Target, a HicB-like antitoxin domain from the Patescibacteria group: MELNLSYSLPVTIFKEGDAFVAYSPALDLSTAGLSEQDAKRMFEEATQLFFEELAEMGTTESVLTDLGWEKEAGVFQPPMVVQQSMMQVRV
Starting binder, a nanobody (both chains are numbered straight along the sequence shown, not by an antibody scheme): QVQLVESGGGLVQAGGSLRLSCAASGFTSRIIFEWWYRQAPGKEREWVAAISGRKGRTWYADSVKGRFTISRDNAKNTVYLQMNSLKPEDTAVYYCNVDSIDGYGEQYNYWGQGTQVTVSA

A model of the two together, with the target as the first chain:
């Protein structure tokens, strides 16, 4: 098996209007929910469907490689998160 | 080409019921969520209900819980919104929305044209 049963992925939840949006750069995948908790639950389900579609299409390796995942001992690992922070930028 | 077509809107008195339909066609990607949104004049579009493409799990906005039911007929590739105990505050254009993922991991979002629901006092 080239995948673990589960992964700990970086997810940012932010507000867009009245909705909560969950996004992970590890998958380049987002979902929305009616609450923060719903956004998390919908993101978990969307992640399962993401991997199911890749498996059905036979594209898991190519898509994950393009997202920066690497195999270690035959198992894909997500990109390493080194830091997350809020940065002040001037426009 | 992907198409979403809403129907079933109209004028109804308060306390009445309507059933909206969203017929989907032309998808070659995996549907992950199907949504109903609404937008009243002068207001931002708001989420009303959602259904998962995998297990049929459902979510509702607090303002419609207990009154609205989202469901799916896979044979017709159609999502429904059953709206009961309608209130004047439910007056809006209702939109169908689909979120999908293709075999390249790309995410797409599609909107229907909308159907008007008007609830008179």
């Amino acid at each position: 098996m080239e995948l673990n049963l589960s992964y700990s992925l970086p997810v940012t939840i932010f507000k867009e209007g009245d909705a909560f949006v969950a996004y992970s750069p590890a998958l380049d995948l987002s979902t929305a929910g009616l609450s923060e908790q719903d956004a998390k639950r919908m993101f978990e389900e969307a992640t399962q469907l993401f991997f199911e579609e890749l498996a059905e299409m036979g594209t898991t390796e190519s898509v994950l490689t393009d997202l920066g995942w690497e195999k270690e001992a035959g198992v894909f690992q997500p990109p390493m998160v080194v830091q997350q922070s809020m940065m002040q930028v001037r426009v | 080409q992907v198409q979403l077509v809403e129907s079933g809107g109209g004028l109804v008195q308060a306390g009445g019921s309507l059933r909206l339909s969203c017929a989907a066609s032309g998808f070659t990607s995996r549907i992950i969520f199907e949504w109903w949104y609404r937008q009243a004049p002068g207001k931002e579009r708001e989420w009303v209900a959602a259904i998962s493409g995998r297990k049929g799990r459902t979510w509702y906005a607090d303002s419609v819980k207990g009154r609205f039911t989202i469901s799916r007929d896979n044979a017709k590739n159609t999502v429904y919104l059953q709206m009961n105990s309608l209130k004047p505050e439910d007056t809006a254009v209702y939109y169908c929305n689909v979120d999908s993922i293709d075999g390249y991991g790309e995410q797409y979002n599609y909107w229907g044209q909308g159907t008007q629901v008007t609830v008179s006092a």

Structures and binding outcomes alike are computed here; nothing on this page has been measured.

## Design 1: Gly103Asn/Gly105Lys/Gln107Asn

Quick pass on Gly103Asn/Gly105Lys/Gln107Asn, all in CDR3: the group is predicted to hurt binding badly, so the starting design remains the best design so far. There, Gly103 makes a backbone hydrogen bond to target Thr59, Gly105 lightly meets target Phe50, Leu54 and Val63, and the Gln107 side chain hydrogen-bonds to the backbone of target Ser30. The model places none of the three new side chains reliably. Lysine's charge probably suits that mostly greasy patch poorly, but the three mutations cannot be separated.

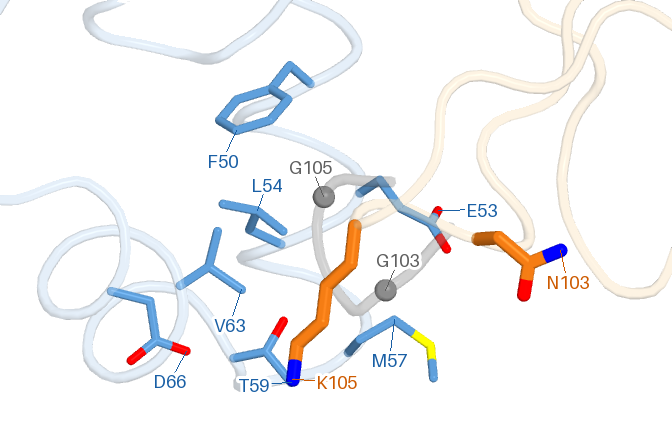
Gly103Asn and Gly105Lys laid onto the earlier design's pose, near target Phe50, Leu54 and Thr59; the old side chains are gray, the new ones orange and the target's residues blue. These views use one predicted model apiece and draw its polar contacts as dashes; some don't hold up in repeat predictions, and the text doesn't count them.

## Design 2: Asp102His

When Asp102His is introduced in CDR3, the complex with the target is predicted to be weaker, and the mutation is dropped. Asp102 only brushes target Glu53 and Leu54; His102 keeps just the light touch on Glu53. Nearby, Ile101 now rests against Glu53 and Tyr104 against target Thr59. Replacing an acid beside Glu53 might have been expected to ease repulsion, so the contacts do not explain this result.

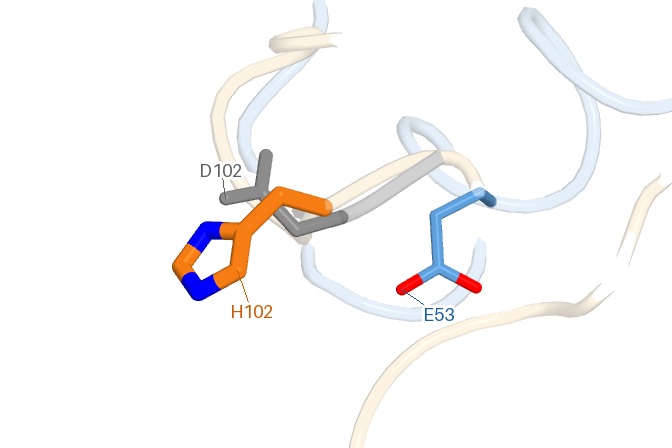
Asp102His beside target Glu53.

## Design 3: Arg57Tyr

Affinity annotation (Arg57Tyr): no predicted departure from the best design so far, which stays as it is. Arg57, in CDR2, sits close to target Arg41, two positive charges side by side. Tyr57 lies against Arg41 instead. The swap removes a likely repulsion and adds a contact, yet the predicted gain is nil, which suggests that this position carries little of the binding.

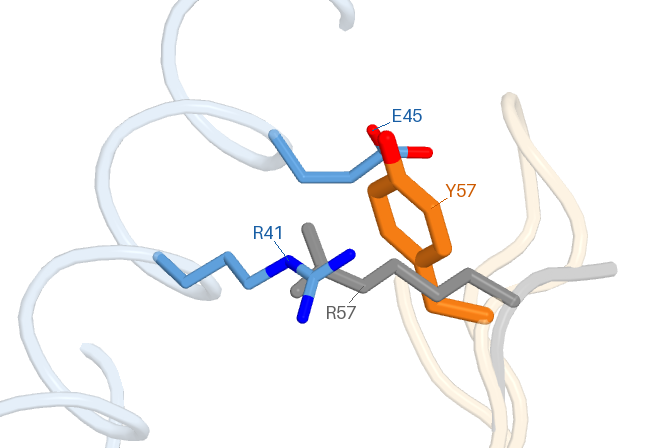
Arg57Tyr near target Arg41 and Glu45.

## Design 4: Ser52Glu/Gly103Asp/Gly105Asn

Per the run, Ser52Glu/Gly103Asp/Gly105Asn appears to compromise binding severely, again a prediction, and none of the three is kept. Ser52, in CDR2, hydrogen-bonds to target Glu45, while Gly103 and Gly105 hold the CDR3 places described above. The model gives no trustworthy placement for any of the replacements. Glu52 would bring a negative charge towards the acidic Glu45, a plausible part of the loss, though the two glycine changes may matter as much.

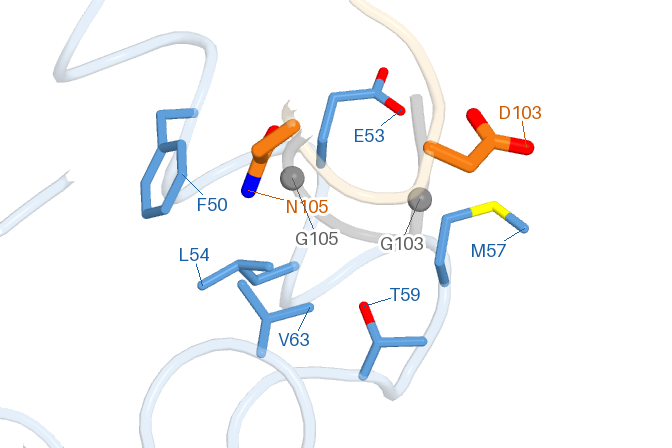
Gly103Asp and Gly105Asn near target Phe50, Leu54 and Thr59.

## Design 5: Lys55Gly

Quick pass on Lys55Gly, in CDR2: it is predicted to help binding, and it is carried forward as part of the new best design so far. Lys55 only grazes target Glu45, and Gly55 has no steady contact at all. The gains are among its neighbors: Arg54 forms a salt bridge with Glu45, Phe33 rests against the same residue, and Gln107 reaches target Leu29. Losing the long lysine side chain may leave Arg54 more room near Glu45.

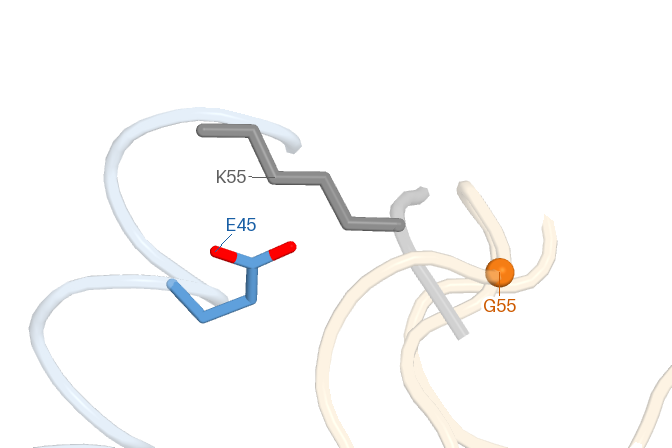
Lys55Gly near target Glu45.

## Design 6: Arg57Ser/Trp59Gln/Gly103Ala

When Arg57Ser/Trp59Gln/Gly103Ala is introduced, the complex with the target is predicted to be no different, and the best design so far keeps its residues. In CDR2, Arg57 gives up a salt bridge with target Glu45 and Ser57 replaces it with a hydrogen bond. Trp59 lies against target Asp38, Met42 and Glu45; Gln59 stays on Asp38 and its side chain hydrogen-bonds to the backbone of target Leu34. In CDR3, Ala103 keeps the backbone hydrogen bond to Thr59 and touches target Met57. Alanine is probably small enough to fit where glycine was.

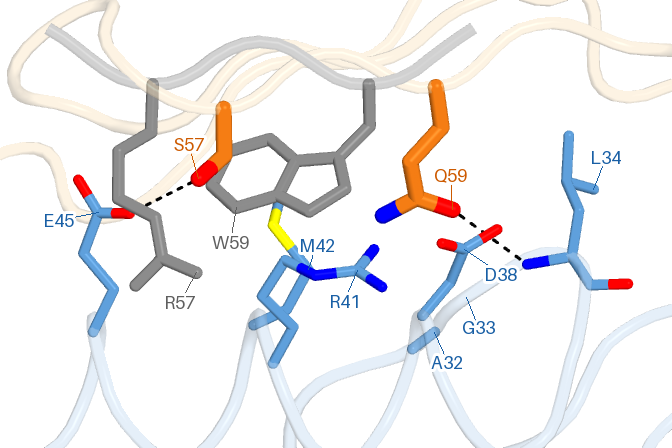
Arg57Ser and Trp59Gln near target Leu34, Asp38 and Glu45.

## Design 7: Arg30His

Affinity annotation (Arg30His): a large predicted decline from the best design so far, so Arg30 stays. This CDR1 arginine lies against target Leu49, Glu52 and Glu53 and forms salt bridges with Glu53 and Glu56. His30 keeps only Glu53, through a hydrogen bond and close packing. Histidine is shorter and often uncharged, so it probably answers this acidic helix less well.

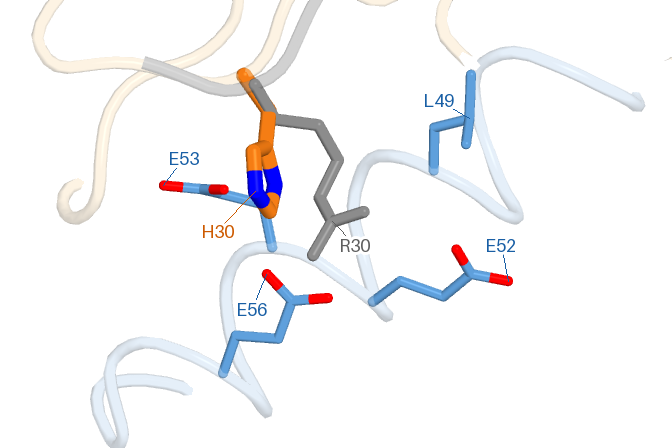
Arg30His near target Leu49, Glu52, Glu53 and Glu56.

## Design 8: Gly103Leu

Per the run, Gly103Leu appears to compromise binding heavily, by prediction, and glycine is kept. This CDR3 mutation is made alone, so the predicted loss belongs to it. Gly103 offers target Thr59 a backbone hydrogen bond; Leu103 has no reliable placement in the model. Since alanine is tolerated here in Design 6, the bulk of leucine is the likelier problem.

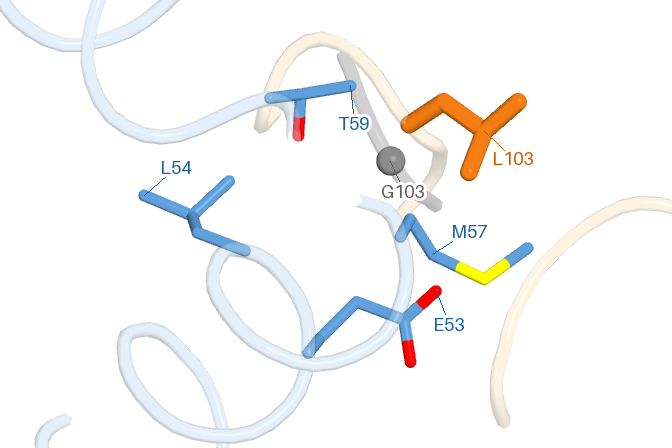
Gly103Leu near target Leu54, Met57 and Thr59.

## Design 9: Trp59Gln

Quick pass on Trp59Gln: this CDR2 mutation, now on its own, is predicted to be binding-neutral and is not carried forward. Gln59 loses the tryptophan's contacts with target Met42 and Glu45, but stays against Asp38 and hydrogen-bonds through its side chain to the backbone of Leu34. Around it, Arg54 exchanges its salt bridge with Glu45 for a backbone hydrogen bond. The new polar contact may roughly offset the lost aromatic surface.

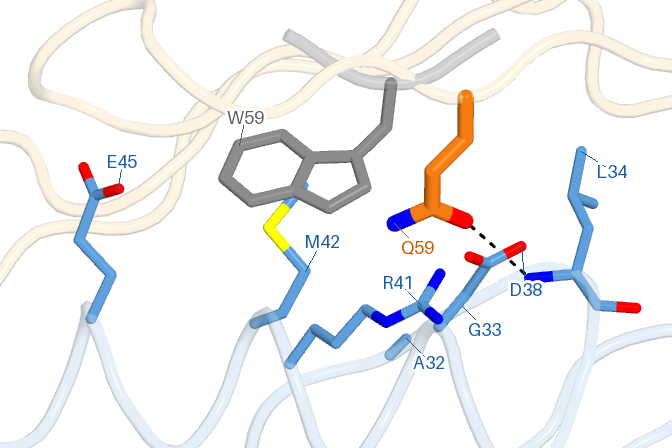
Trp59Gln near target Leu34, Asp38 and Met42.

## Design 10: Trp35Ile/Arg57Ser/Trp59Gln

When Trp35Ile/Arg57Ser/Trp59Gln is introduced, the complex with the target is predicted to be tighter. All three join Lys55Gly in the new best design so far. Trp35, in CDR1, rests against target Met42, whereas Ile35 has no steady target contact. Ser57 hydrogen-bonds to Glu45 through both backbone and side chain, and Gln59 again reaches the Leu34 backbone. Elsewhere, Ile32 gains target Ala46 and Ile101 gains Leu29, while Arg54 loses its salt bridge with Glu45. Trp35Ile is never tried alone, so the gain belongs to the group; a smaller residue at 35 may let its neighbors settle closer.

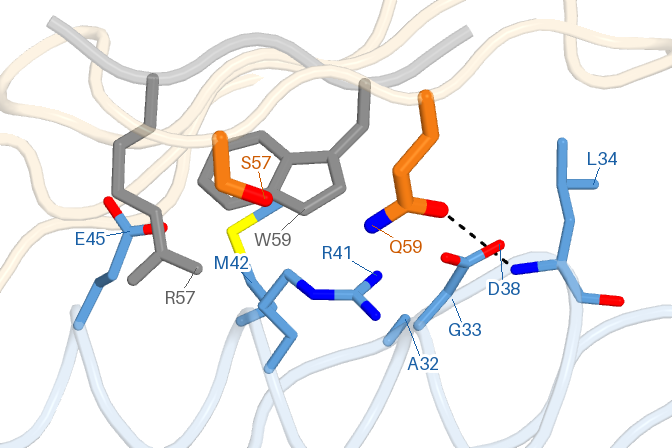
Arg57Ser and Trp59Gln near target Leu34, Asp38 and Glu45.

## Design 11: Ser29Thr/Gly53Phe/Tyr104Glu

Affinity annotation (Ser29Thr/Gly53Phe/Tyr104Glu): a steep predicted decline from the best design so far, which is left unchanged. Ser29 in CDR1 and Gly53 in CDR2 lightly touch target Glu53 and Leu49; their replacements hold no steady contact. In CDR3, Tyr104 trades a slight touch on Val63 for one on Arg41, and Ile101 loses Leu29. Phe53 adds a large greasy side chain that finds no partner, a possible cost, but the contacts cannot divide the blame among the three.

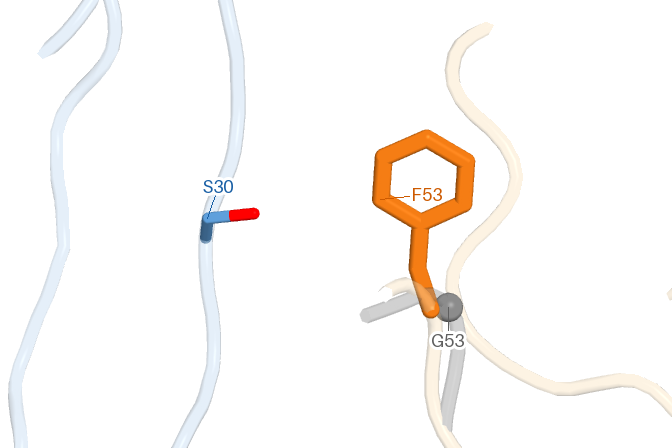
Gly53Phe near target Ser30, with the old binder laid onto the new pose.

## Design 12: Gly105Met

Per the run, Gly105Met appears to compromise binding, a plain predicted loss, and Gly105 is retained. Alone in CDR3, Met105 makes far more of the greasy patch than glycine does, lying against target Phe50, Glu53, Leu54 and Val63. Meanwhile Ile101 loses its contact with Leu29. The larger side chain may be displacing its neighbor, so the added contact does not pay for itself.

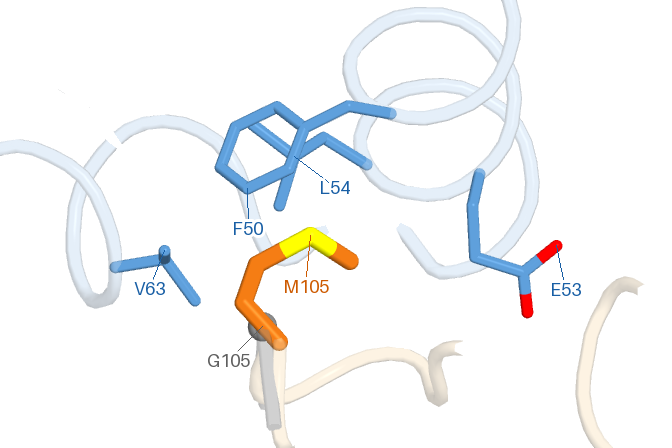
Gly105Met near target Phe50, Glu53, Leu54 and Val63.

## Design 13: Thr28Gln/Ser57Asn/Asp102Arg

Quick pass on Thr28Gln/Ser57Asn/Asp102Arg: the group is predicted to be binding-neutral, and the best design so far stands. Gln28 in CDR1 and Arg102 in CDR3 touch target Glu53 only lightly, much like the residues they replace. In CDR2, Asn57 keeps a hydrogen bond to Glu45 but loses the backbone one. Asparagine is polar like serine, which may be why the swap is tolerated.

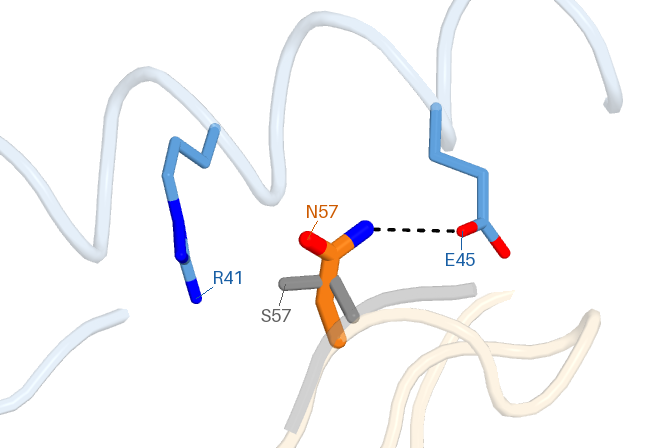
Ser57Asn near target Arg41 and Glu45.

## Design 14: Arg30Ser/Ile101Leu/Tyr104Arg

When Arg30Ser/Ile101Leu/Tyr104Arg is introduced, the complex with the target is predicted to be weaker, and the group is set aside. In CDR1, Ser30 hydrogen-bonds to target Glu53 but gives up arginine's salt bridges with Glu52, Glu53 and Glu56. In CDR3, Leu101 keeps Phe50 and loses Leu29, while Arg104 gains a salt bridge with target Asp66. That new charge pair probably does not make up for the ones lost at position 30, though the shares are unknown.

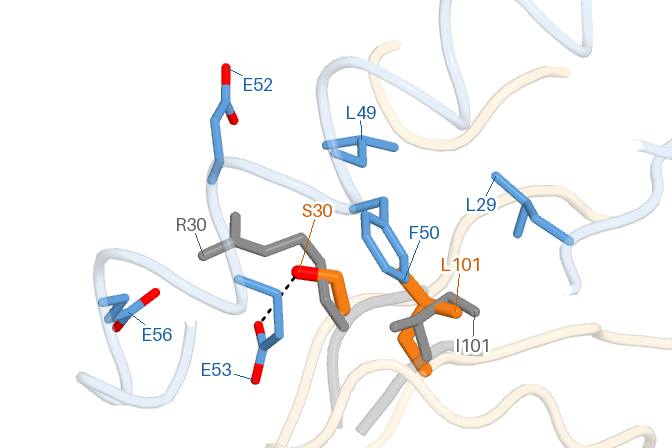
Arg30Ser and Ile101Leu near target Leu29, Phe50, Glu53 and Glu56.

## Design 15: Gly56Ser

Affinity annotation (Gly56Ser): no predicted departure from the best design so far, and glycine stays. Gly56, in CDR2, only skims target Glu45, while Ser56 hydrogen-bonds to it. Ser52 and Ser57 already hydrogen-bond to Glu45, so one more polar partner may add little.

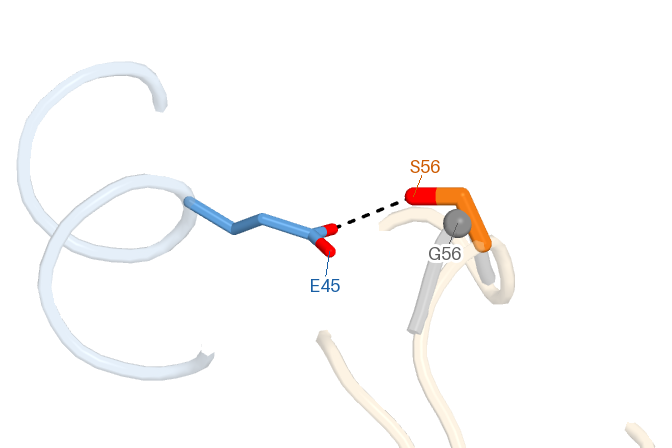
Gly56Ser near target Glu45.

## Design 16: Gly105Trp

Per the run, Gly105Trp appears to compromise binding strongly, once more a prediction, and Gly105 is kept. In CDR3, Trp105 hydrogen-bonds to target Asp28 and spreads over Phe50, Val63, Asp66 and Leu67, where glycine had only light touches. Ile101 again loses Leu29. As with methionine, more contact comes with a worse prediction, perhaps because so large a side chain disturbs the surrounding fit.

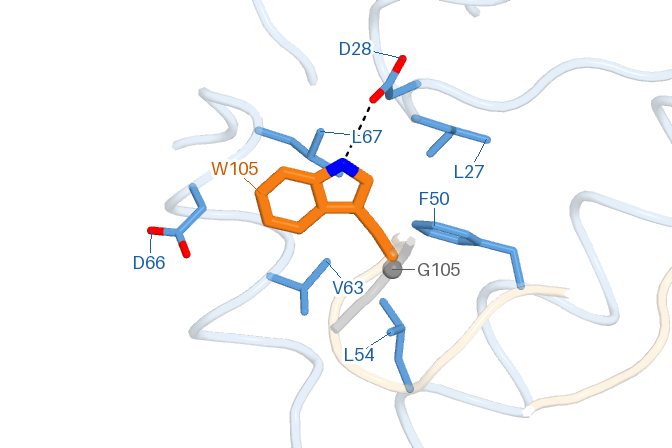
Gly105Trp near target Asp28, Phe50, Val63 and Leu67.

## Design 17: Phe33Gln

Quick pass on Phe33Gln: the mutation is predicted to be binding-neutral, and Phe33 remains. In CDR1, the phenylalanine lies against target Thr31 and Met42. Gln33 keeps Met42, moves from Thr31 to Ala32, and hydrogen-bonds through its side chain to the Ala32 backbone. As at position 59, a polar link to the target's backbone may stand in for lost aromatic contact.

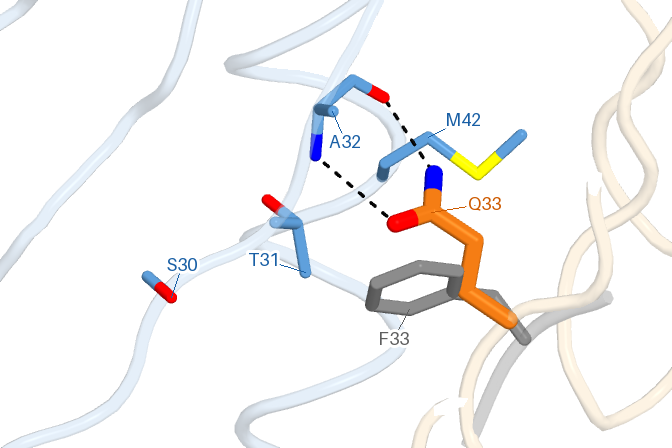
Phe33Gln near target Thr31, Ala32 and Met42.

## Design 18: Arg54Leu/Gly56Tyr/Ile101Thr

When Arg54Leu/Gly56Tyr/Ile101Thr is introduced, the complex with the target is predicted to be much weaker, and none of the group is kept. In CDR2, Arg54 hydrogen-bonds to target Gln48 and forms a salt bridge with Glu52; Leu54 turns to Glu45 and loses both. Tyr56 adds only a slight touch on Glu45. In CDR3, Thr101 has no steady contact in place of isoleucine's hold on Leu29 and Phe50. Losing a charge pair and a greasy contact together plausibly accounts for much of the drop, without showing which matters more.

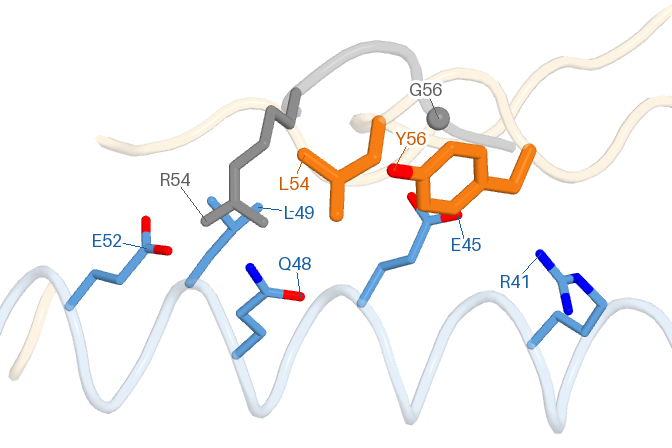
Arg54Leu and Gly56Tyr near target Glu45, Gln48 and Glu52.

## The best design overall

The best design overall is the one set by Design 10, carrying Trp35Ile, Lys55Gly, Arg57Ser and Trp59Gln. It is predicted to bind far better than the starting design, and the model is confident of its interface.

Final binder: QVQLVESGGGLVQAGGSLRLSCAASGFTSRIIFEIWYRQAPGKEREWVAAISGRGGSTQYADSVKGRFTISRDNAKNTVYLQMNSLKPEDTAVYYCNVDSIDGYGEQYNYWGQGTQVTVSA

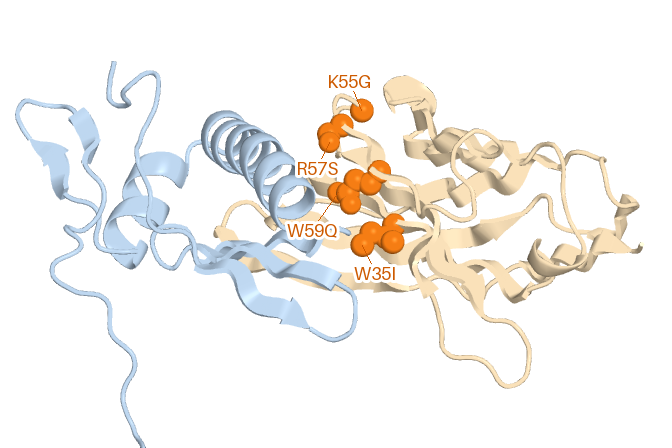
The whole final complex, with the target in pale blue, the binder in pale orange and the side chains that differ from the start as orange spheres.

## What this target wants from a binder

The predictions favor arginine at position 30, facing the target's acidic helix at Glu52, Glu53 and Glu56. Histidine alone is predicted to cost a great deal there, and serine appears in a losing group. Arginine at 54, paired with Glu52, looks useful too, but its only replacement came with two others.

In CDR3, position 103 favors a very small residue that leaves the backbone hydrogen bond to Thr59 intact: alanine is tolerated within a group, while leucine alone is not. Position 105 favors glycine. Methionine and tryptophan both touch more of the target and both fare worse, a reminder that more contact is not always better binding. Isoleucine at 101 suits the greasy pair Leu29 and Phe50, though leucine and threonine were tried there only in groups.

Glu45 favors small polar partners such as Ser52 and Ser57, and an added acid nearby is best avoided. Position 57 is forgiving, and glutamine does as well as the aromatic residue at 33 and 59. Glycine at 55 is favored over lysine on its own evidence, whereas isoleucine at 35 is supported only as part of a group. Position 102 stays unclear: histidine alone is predicted to hurt, yet arginine passes within a neutral group.